Engineer: The target is a DinB-like domain-containing protein from a Chloroflexota bacterium: MTIEQKMDLIKRLTETHHALEKTIEGLNLELVVHADTGWKIRDILGHIATWDRVLIHTVQAFLEGSEYVIPGMAGDETDYNQEKVQEQIKLPTSQILQEWNQARKDFIEAVQQIPPEKLNDELAFPWGDERGSLTLMIEYMIEHDGEHREEILAAI

The starting minibinder is: MSPEELELHLAFRALRRAARKNPSHDLSDPVLRDAVERMGRAMRAFRASGEPDPRLEEMMENSPAHELLAEIEAAQ

Folding the sequences together gives this model.
Amino acid sequence: MTIEQKMDLIKRLTETHHALEKTIEGLNLELVVHADTGWKIRDILGHIATWDRVLIHTVQAFLEGSEYVIPGMAGDETDYNQEKVQEQIKLPTSQILQEWNQARKDFIEAVQQIPPEKLNDELAFPWGDERGSLTLMIEYMIEHDGEHREEILAAI
Amino acid sequence: MSPEELELHLAFRALRRAARKNPSHDLSDPVLRDAVERMGRAMRAFRASGEPDPRLEEMMENSPAHELLAEIEAAQ
Repeated sequence: MTIEQKMDLIKRLTETHHALEKTIEGLNLELVVHADTGWKIRDILGHIATWDRVLIHTVQAFLEGSEYVIPGMAGDETDYNQEKVQEQIKLPTSQILQEWNQARKDFIEAVQQIPPEKLNDELAFPWGDERGSLTLMIEYMIEHDGEHREEILAAI
Repeated sequence: MSPEELELHLAFRALRRAARKNPSHDLSDPVLRDAVERMGRAMRAFRASGEPDPRLEEMMENSPAHELLAEIEAAQ
């Protein structure tokens, strides 16, 4: 794994965040996007930020020689996601936007701390019941941004 | 990681999530059907890339994708 490959991951994390920022520009962030959960655009942003924070903890644990796995999830994040969105309901939308931006910035800073030669090292993923490389974990987050961007586009 | 290998991982993740939400594996669910079709495309692209990986081949063989793809083809 090379420094160029690490810088490409960081570039793509930045680009997918910016693409989502452009997509939501001028939209009503209270618009309901997921009929089954009732999630609004702002809830999607808070959900993304939650996972950026989880991945920061995962990277920090990795660099310290340990692992971070959320107890009881066993590969099914559904209840955890709903719980975290519920915790955010009373916060102002401006605070959600601020955290969404800050969490991605902090996650990129955490990724910058990973030595390039360790990007292919295997770790337990924080959602449980899966192991893979740091590279794959970051790729999942890049895909995750794109998936939510498409969900928003389909609802507007 | 190659683009084909990455897509295989992403497709497999999407299939696992869709199948968990639909334990009967009912293909009338469009989310599950789309995930199965994505997995089929990913498997074909990976095998056409010419780089065998026995671990990834075993993962593909042990997933519900194989059976669900056959069911989709039989219905057409």

Analyst: Every structure and outcome here is a computed prediction, and none is a measurement.

Engineer: What does L10→K + R47→K do to the binder?

Analyst: It ranks better and becomes the template. On helix 1, L10 packed against the target's Y140 and E143; lysine keeps that packing and adds salt bridges to E143 and E147. Position 47, on helix 2, makes no lasting contact either way. A positive tip plausibly suits this acidic patch, though the mutations come together and the pose shifts, with the binder's M1 gaining a backbone hydrogen bond to target E139.

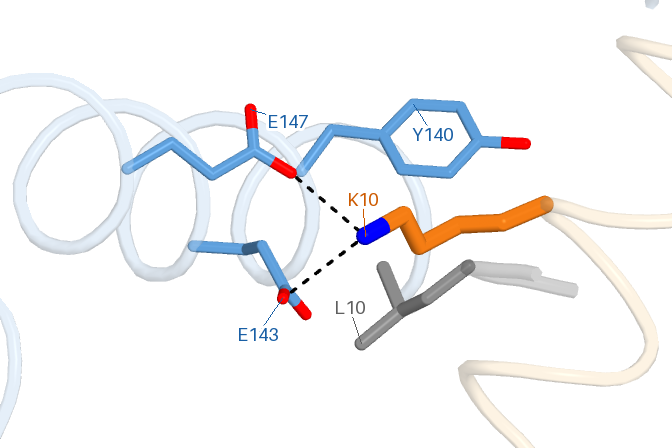
L10→K beside target Y140, E143 and E147, with the old side chain gray, the new one orange and target residues blue. Each close-up shows one of several predicted models, with close polar atoms joined by dashes; the description keeps to bonds found in a majority of the models.

Engineer: And R13→F + R20→V, both on helix 1?

Analyst: Predicted binding is far weaker. In the template, R13 forms salt bridges with the target's E77 and E130, and R20 hydrogen-bonds to the backbone of target A74. Hydrophobic side chains can do neither, which may be why no reliable pose emerges.

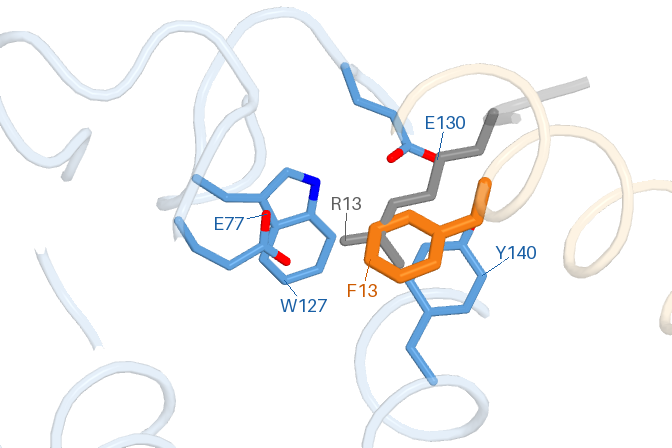
R13→F with target E77, W127, E130 and Y140.

Engineer: How does E5→Y + R16→K fare?

Analyst: It ranks far worse, and its placement is uncertain. The binder's E5 had no steady contact, but R16 paired with target E130 and hydrogen-bonded to the D129 backbone. Lysine keeps the charge, so arginine's broader hydrogen-bonding head may matter, although the tyrosine could also be responsible.

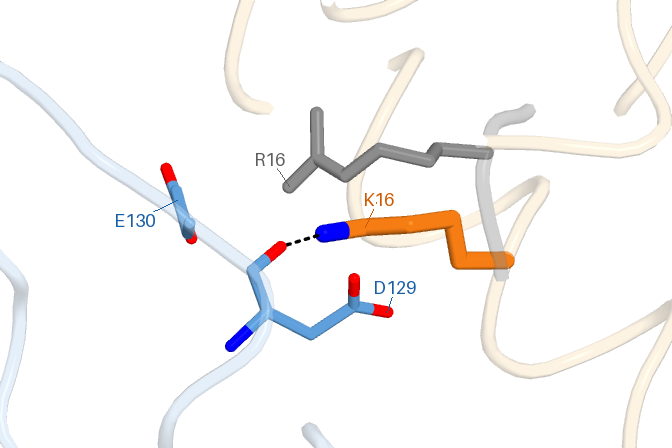
R16→K near target D129 and E130.

Engineer: What about H9→Q + R17→L?

Analyst: That candidate is far inferior by the score. Q9 keeps the histidine's contact with target L136 and adds Y140. R17, also on helix 1, bridged to target E77 and D129 and hydrogen-bonded to the G75 backbone, whereas leucine only rests against D76. Losing that polar network is the likelier cause.

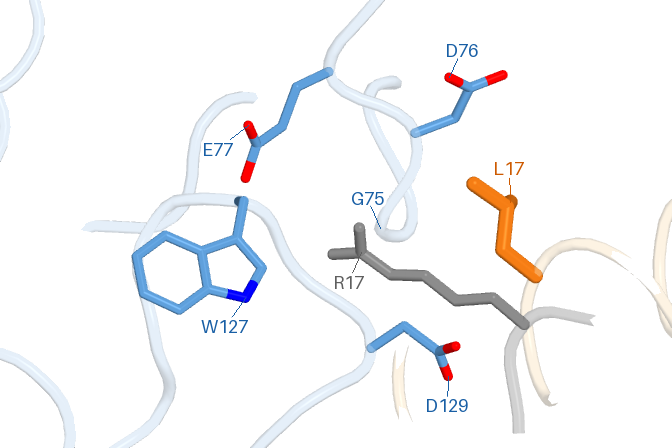
R17→L among target G75, D76, E77 and D129.

Engineer: Suppose the mutations are M1→Q + R13→Q?

Analyst: Predicted affinity is much lower, with no trustworthy pose. M1, in the binder's N-terminal loop, lay against target L136 and E139. Glutamine is more polar than methionine and lacks the charge R13 offered to E77 and E130, so either change could hurt.

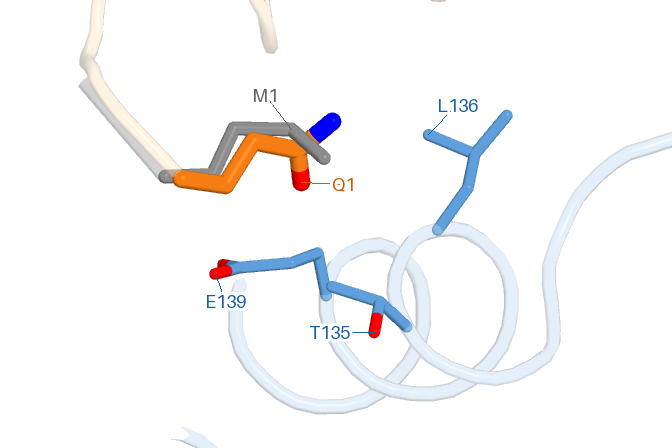
M1→Q laid onto the template's pose, by target T135, L136 and E139.

Engineer: What happens with L6→F + R17→F?

Analyst: It ranks worse. On helix 1, L6 touched the target's Y140 and E143, and the larger ring also reaches L136 and E139. But F17 merely grazes target G75 and D76, giving up the arginine's bonds, and binder K10 loses its bridge to E147. Those losses seem to outweigh the extra packing.

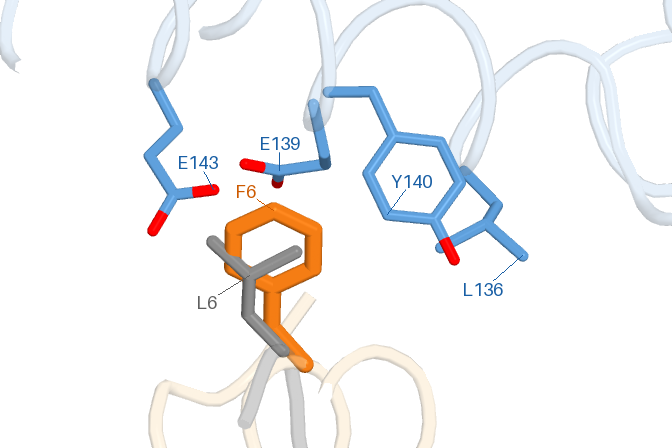
L6→F against target L136, E139, Y140 and E143.

Engineer: And R13→V + R55→K?

Analyst: Predicted binding is much weaker, and the candidate has no dependable pose. R55, on the binder's helix 3, had no persistent contact, so suspicion falls on the short, uncharged V13, which cannot pair with target E77 and E130.

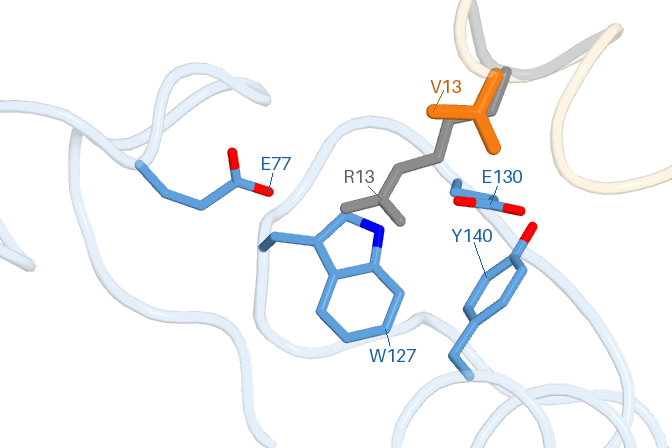
R13→V laid onto the template's pose, near target E77, W127, E130 and Y140.

Engineer: How does L6→F + M43→L compare?

Analyst: It is superior by the score and becomes the template, carrying K10 and K47 along. F6 again extends leucine's contacts to cover target L136, E139, Y140 and E143. Binder M1 gains target T135, while K10 again loses E147. Position 43, on helix 2, makes no steady contact before or after, so the ring's broader packing is the probable gain, though it is not isolated. This also suggests that R17→F caused the earlier pairing's setback.

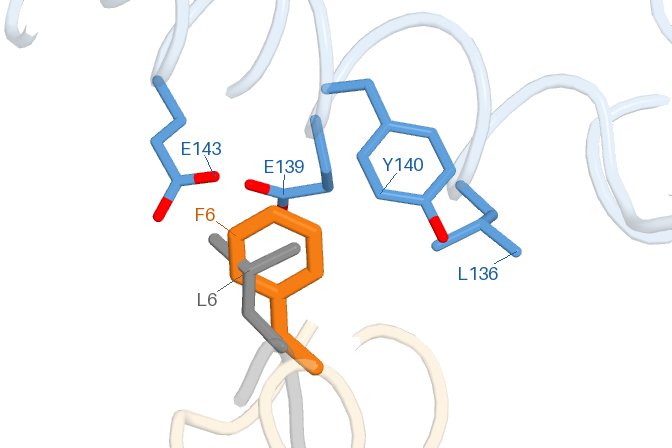
L6→F with target L136, E139, Y140 and E143 around it.

Engineer: What comes of H9→F + R17→K?

Analyst: It ranks far below the new template. F9 touches target L136 just as histidine did. K17 keeps the salt bridge to target E77 but loses D129 and G75, and the binder's R16 loses its hydrogen bond to D129. Charge alone may be insufficient at 17, where arginine engages several partners at once.

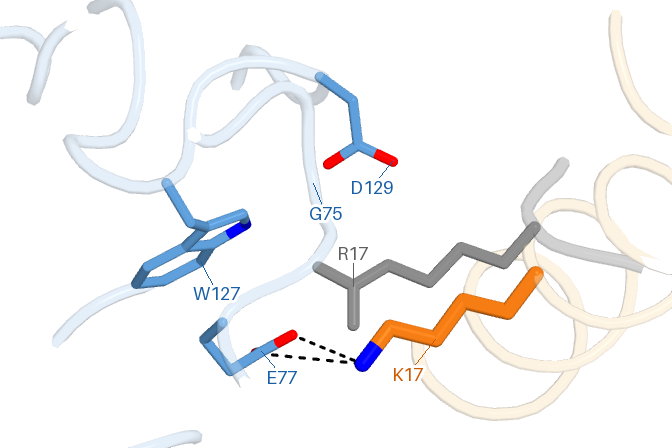
R17→K near target G75, E77, W127 and D129.

Engineer: And R13→Y + R17→E?

Analyst: Predicted affinity is far lower, and the binder sits in a different pose. Both arginines had bridged to target E77. Now Y13 lies against target E139 and hydrogen-bonds to E143, while E17 hydrogen-bonds to S133 and touches L136. Removing two positive charges and adding a negative one probably drives the helix away from its acidic partners.

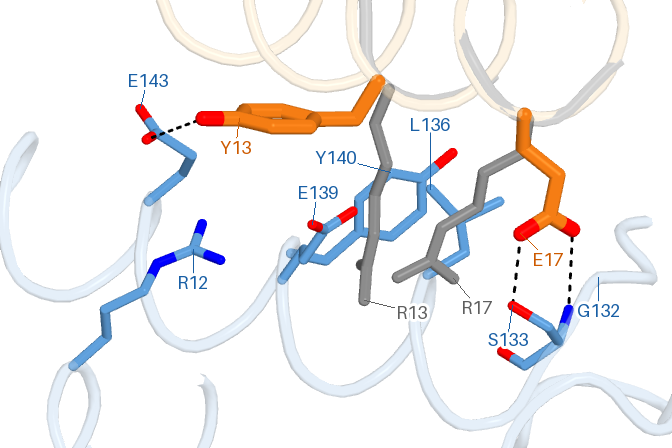
R13→Y + R17→E with the old binder laid onto the new pose, near target S133, L136, E139 and E143.

Engineer: What about R13→N + R20→N?

Analyst: It is far inferior by the score. N13 hydrogen-bonds to target E130 but makes neither of the arginine's salt bridges. R20 held the target's A74 backbone and D129, whereas N20 only brushes D129. The binder's R17 also trades E77 and D129 for E130. Asparagine looks too short, and lacks the charge, to sustain this network.

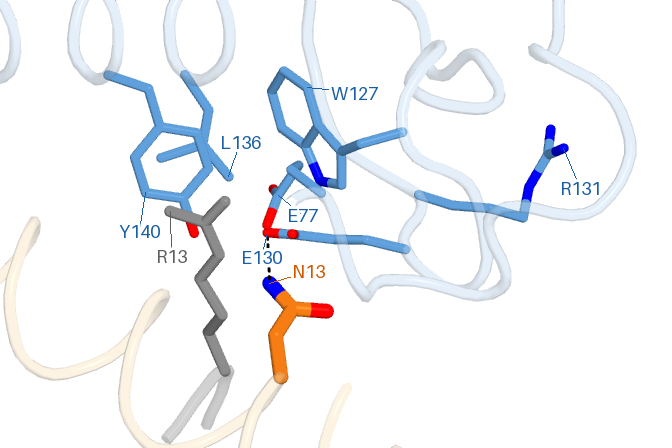
R13→N with target E77, W127, E130 and Y140.

Engineer: How does F6→Q + R20→K do?

Analyst: It ranks much worse, without a credible pose. Glutamine removes the ring lying across target L136 and Y140, and lysine may not hold A74 and D129 together as arginine did. Their effects cannot be separated.

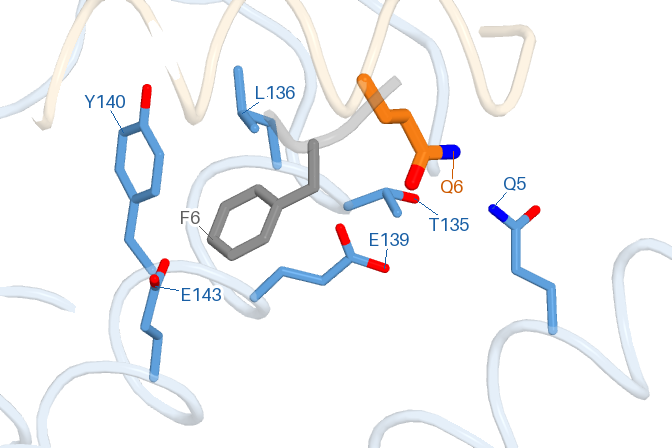
F6→Q beside target L136, E139, Y140 and E143.

Engineer: And H9→R + E58→G?

Analyst: Predicted binding is far weaker. R9 still touches target L136, and G58 removes a like-charge approach between binder helix 3 and target E122, so the local contacts don't explain it. The binder's M1 does lose T135 and E139, and glycine may destabilize the helix.

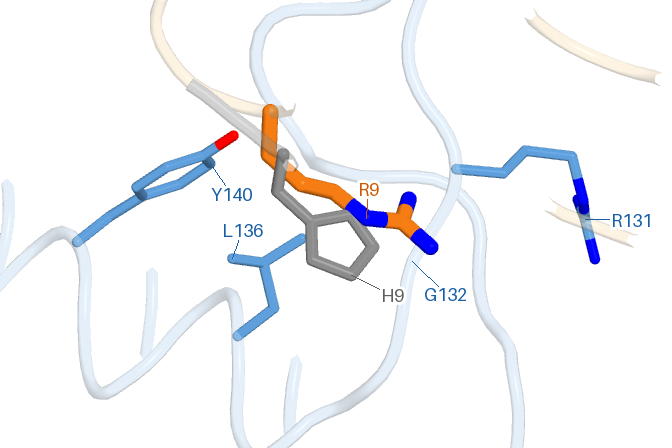
H9→R near target R131, G132, L136 and Y140.

Engineer: What does M1→H + F6→R give?

Analyst: Much lower predicted affinity, and no settled pose. The binder's M1 and F6 both packed on target L136 and E139. Although glutamates are close, a positive charge apparently does not make up for losing these two hydrophobic side chains.

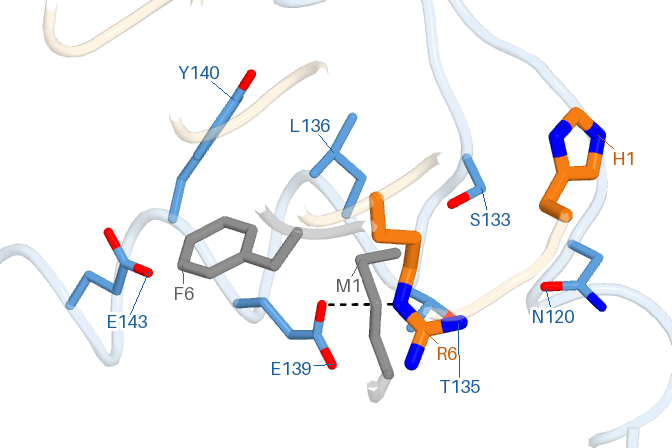
F6→R + M1→H with target T135, L136, E139, Y140 and E143.

Engineer: And M1→R + F6→Y?

Analyst: That ranks far worse, again with uncertain placement. Tyrosine keeps the ring but adds a hydroxyl, which may fit poorly where F6 meets target L136 and Y140. Alternatively, arginine may spoil M1's packing on target T135 and L136.

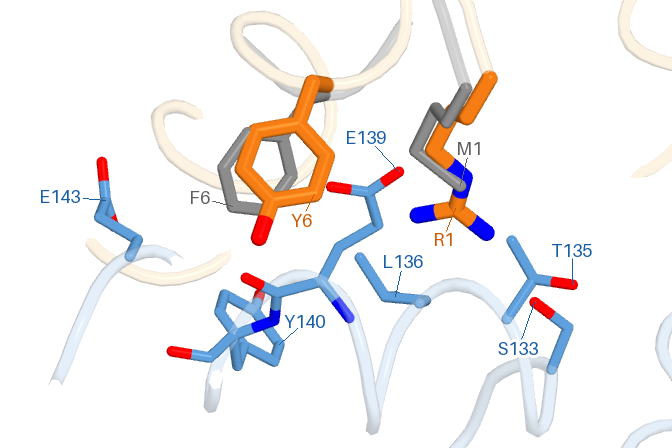
M1→R + F6→Y laid onto the template's pose, by target T135, L136, E139 and Y140.

Engineer: How about F6→N + R16→Q?

Analyst: By the score it is much inferior, and no convincing pose forms. Small, polar asparagine is unlikely to cover the target surface F6 did, and Q16 removes a positive charge beside target D129 and E130. Both could contribute.

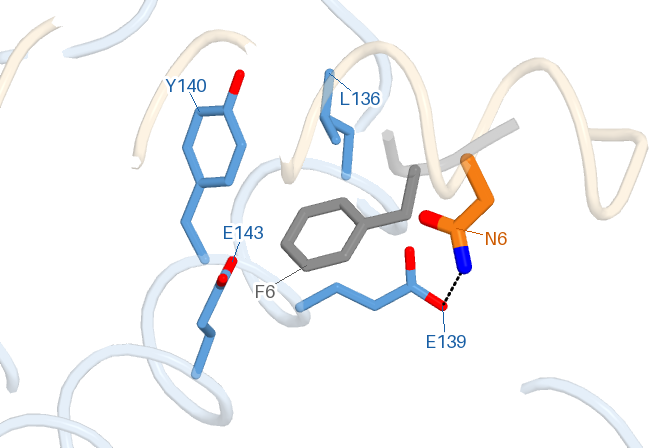
F6→N near target L136, E139, Y140 and E143.

Engineer: What happens with F6→H + R20→Q?

Analyst: Predicted binding is far weaker, with the pose unresolved. Histidine offers target L136 and Y140 a smaller, more polar ring, and glutamine cannot form R20's salt bridge with target D129. Either loss might account for it.

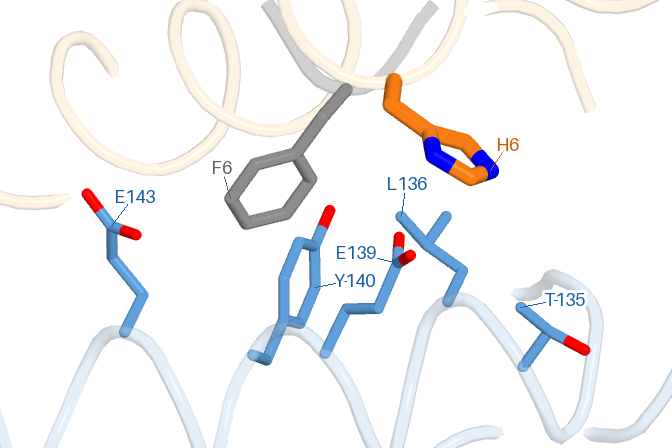
F6→H beside target L136, E139, Y140 and E143.

Engineer: Which design is best overall?

Analyst: The one carrying L6→F + L10→K + M43→L + R47→K, which ranks far better than the start and has a confidently predicted interface: MSPEEFELHKAFRALRRAARKNPSHDLSDPVLRDAVERMGRALRAFKASGEPDPRLEEMMENSPAHELLAEIEAAQ

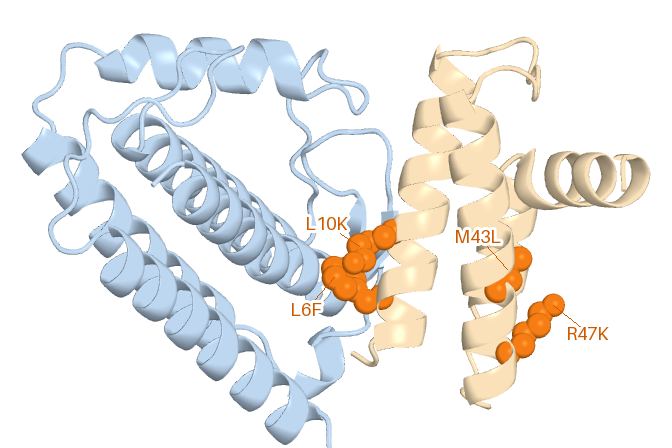
The final complex, with the target pale blue, the binder pale orange and side chains that differ from the start as orange spheres.

Engineer: So what does this target want from a binder?

Analyst: The predictions favor a first helix that combines hydrophobic packing with positive charge. At its N-terminal end, M1 and F6 cover the target's surface around L136, E139 and Y140, H9 touches L136, and K10 pairs with E143. Further along, the binder's R13, R16, R17 and R20 engage the target's acidic E77, D129 and E130 and the backbone at A74 and G75.

They disfavor replacing those arginines, even with lysine where it was tried, putting polar or charged residues at 1 or 6, and exchanging H9. Every candidate had two mutations, so these preferences are inferred from pairs.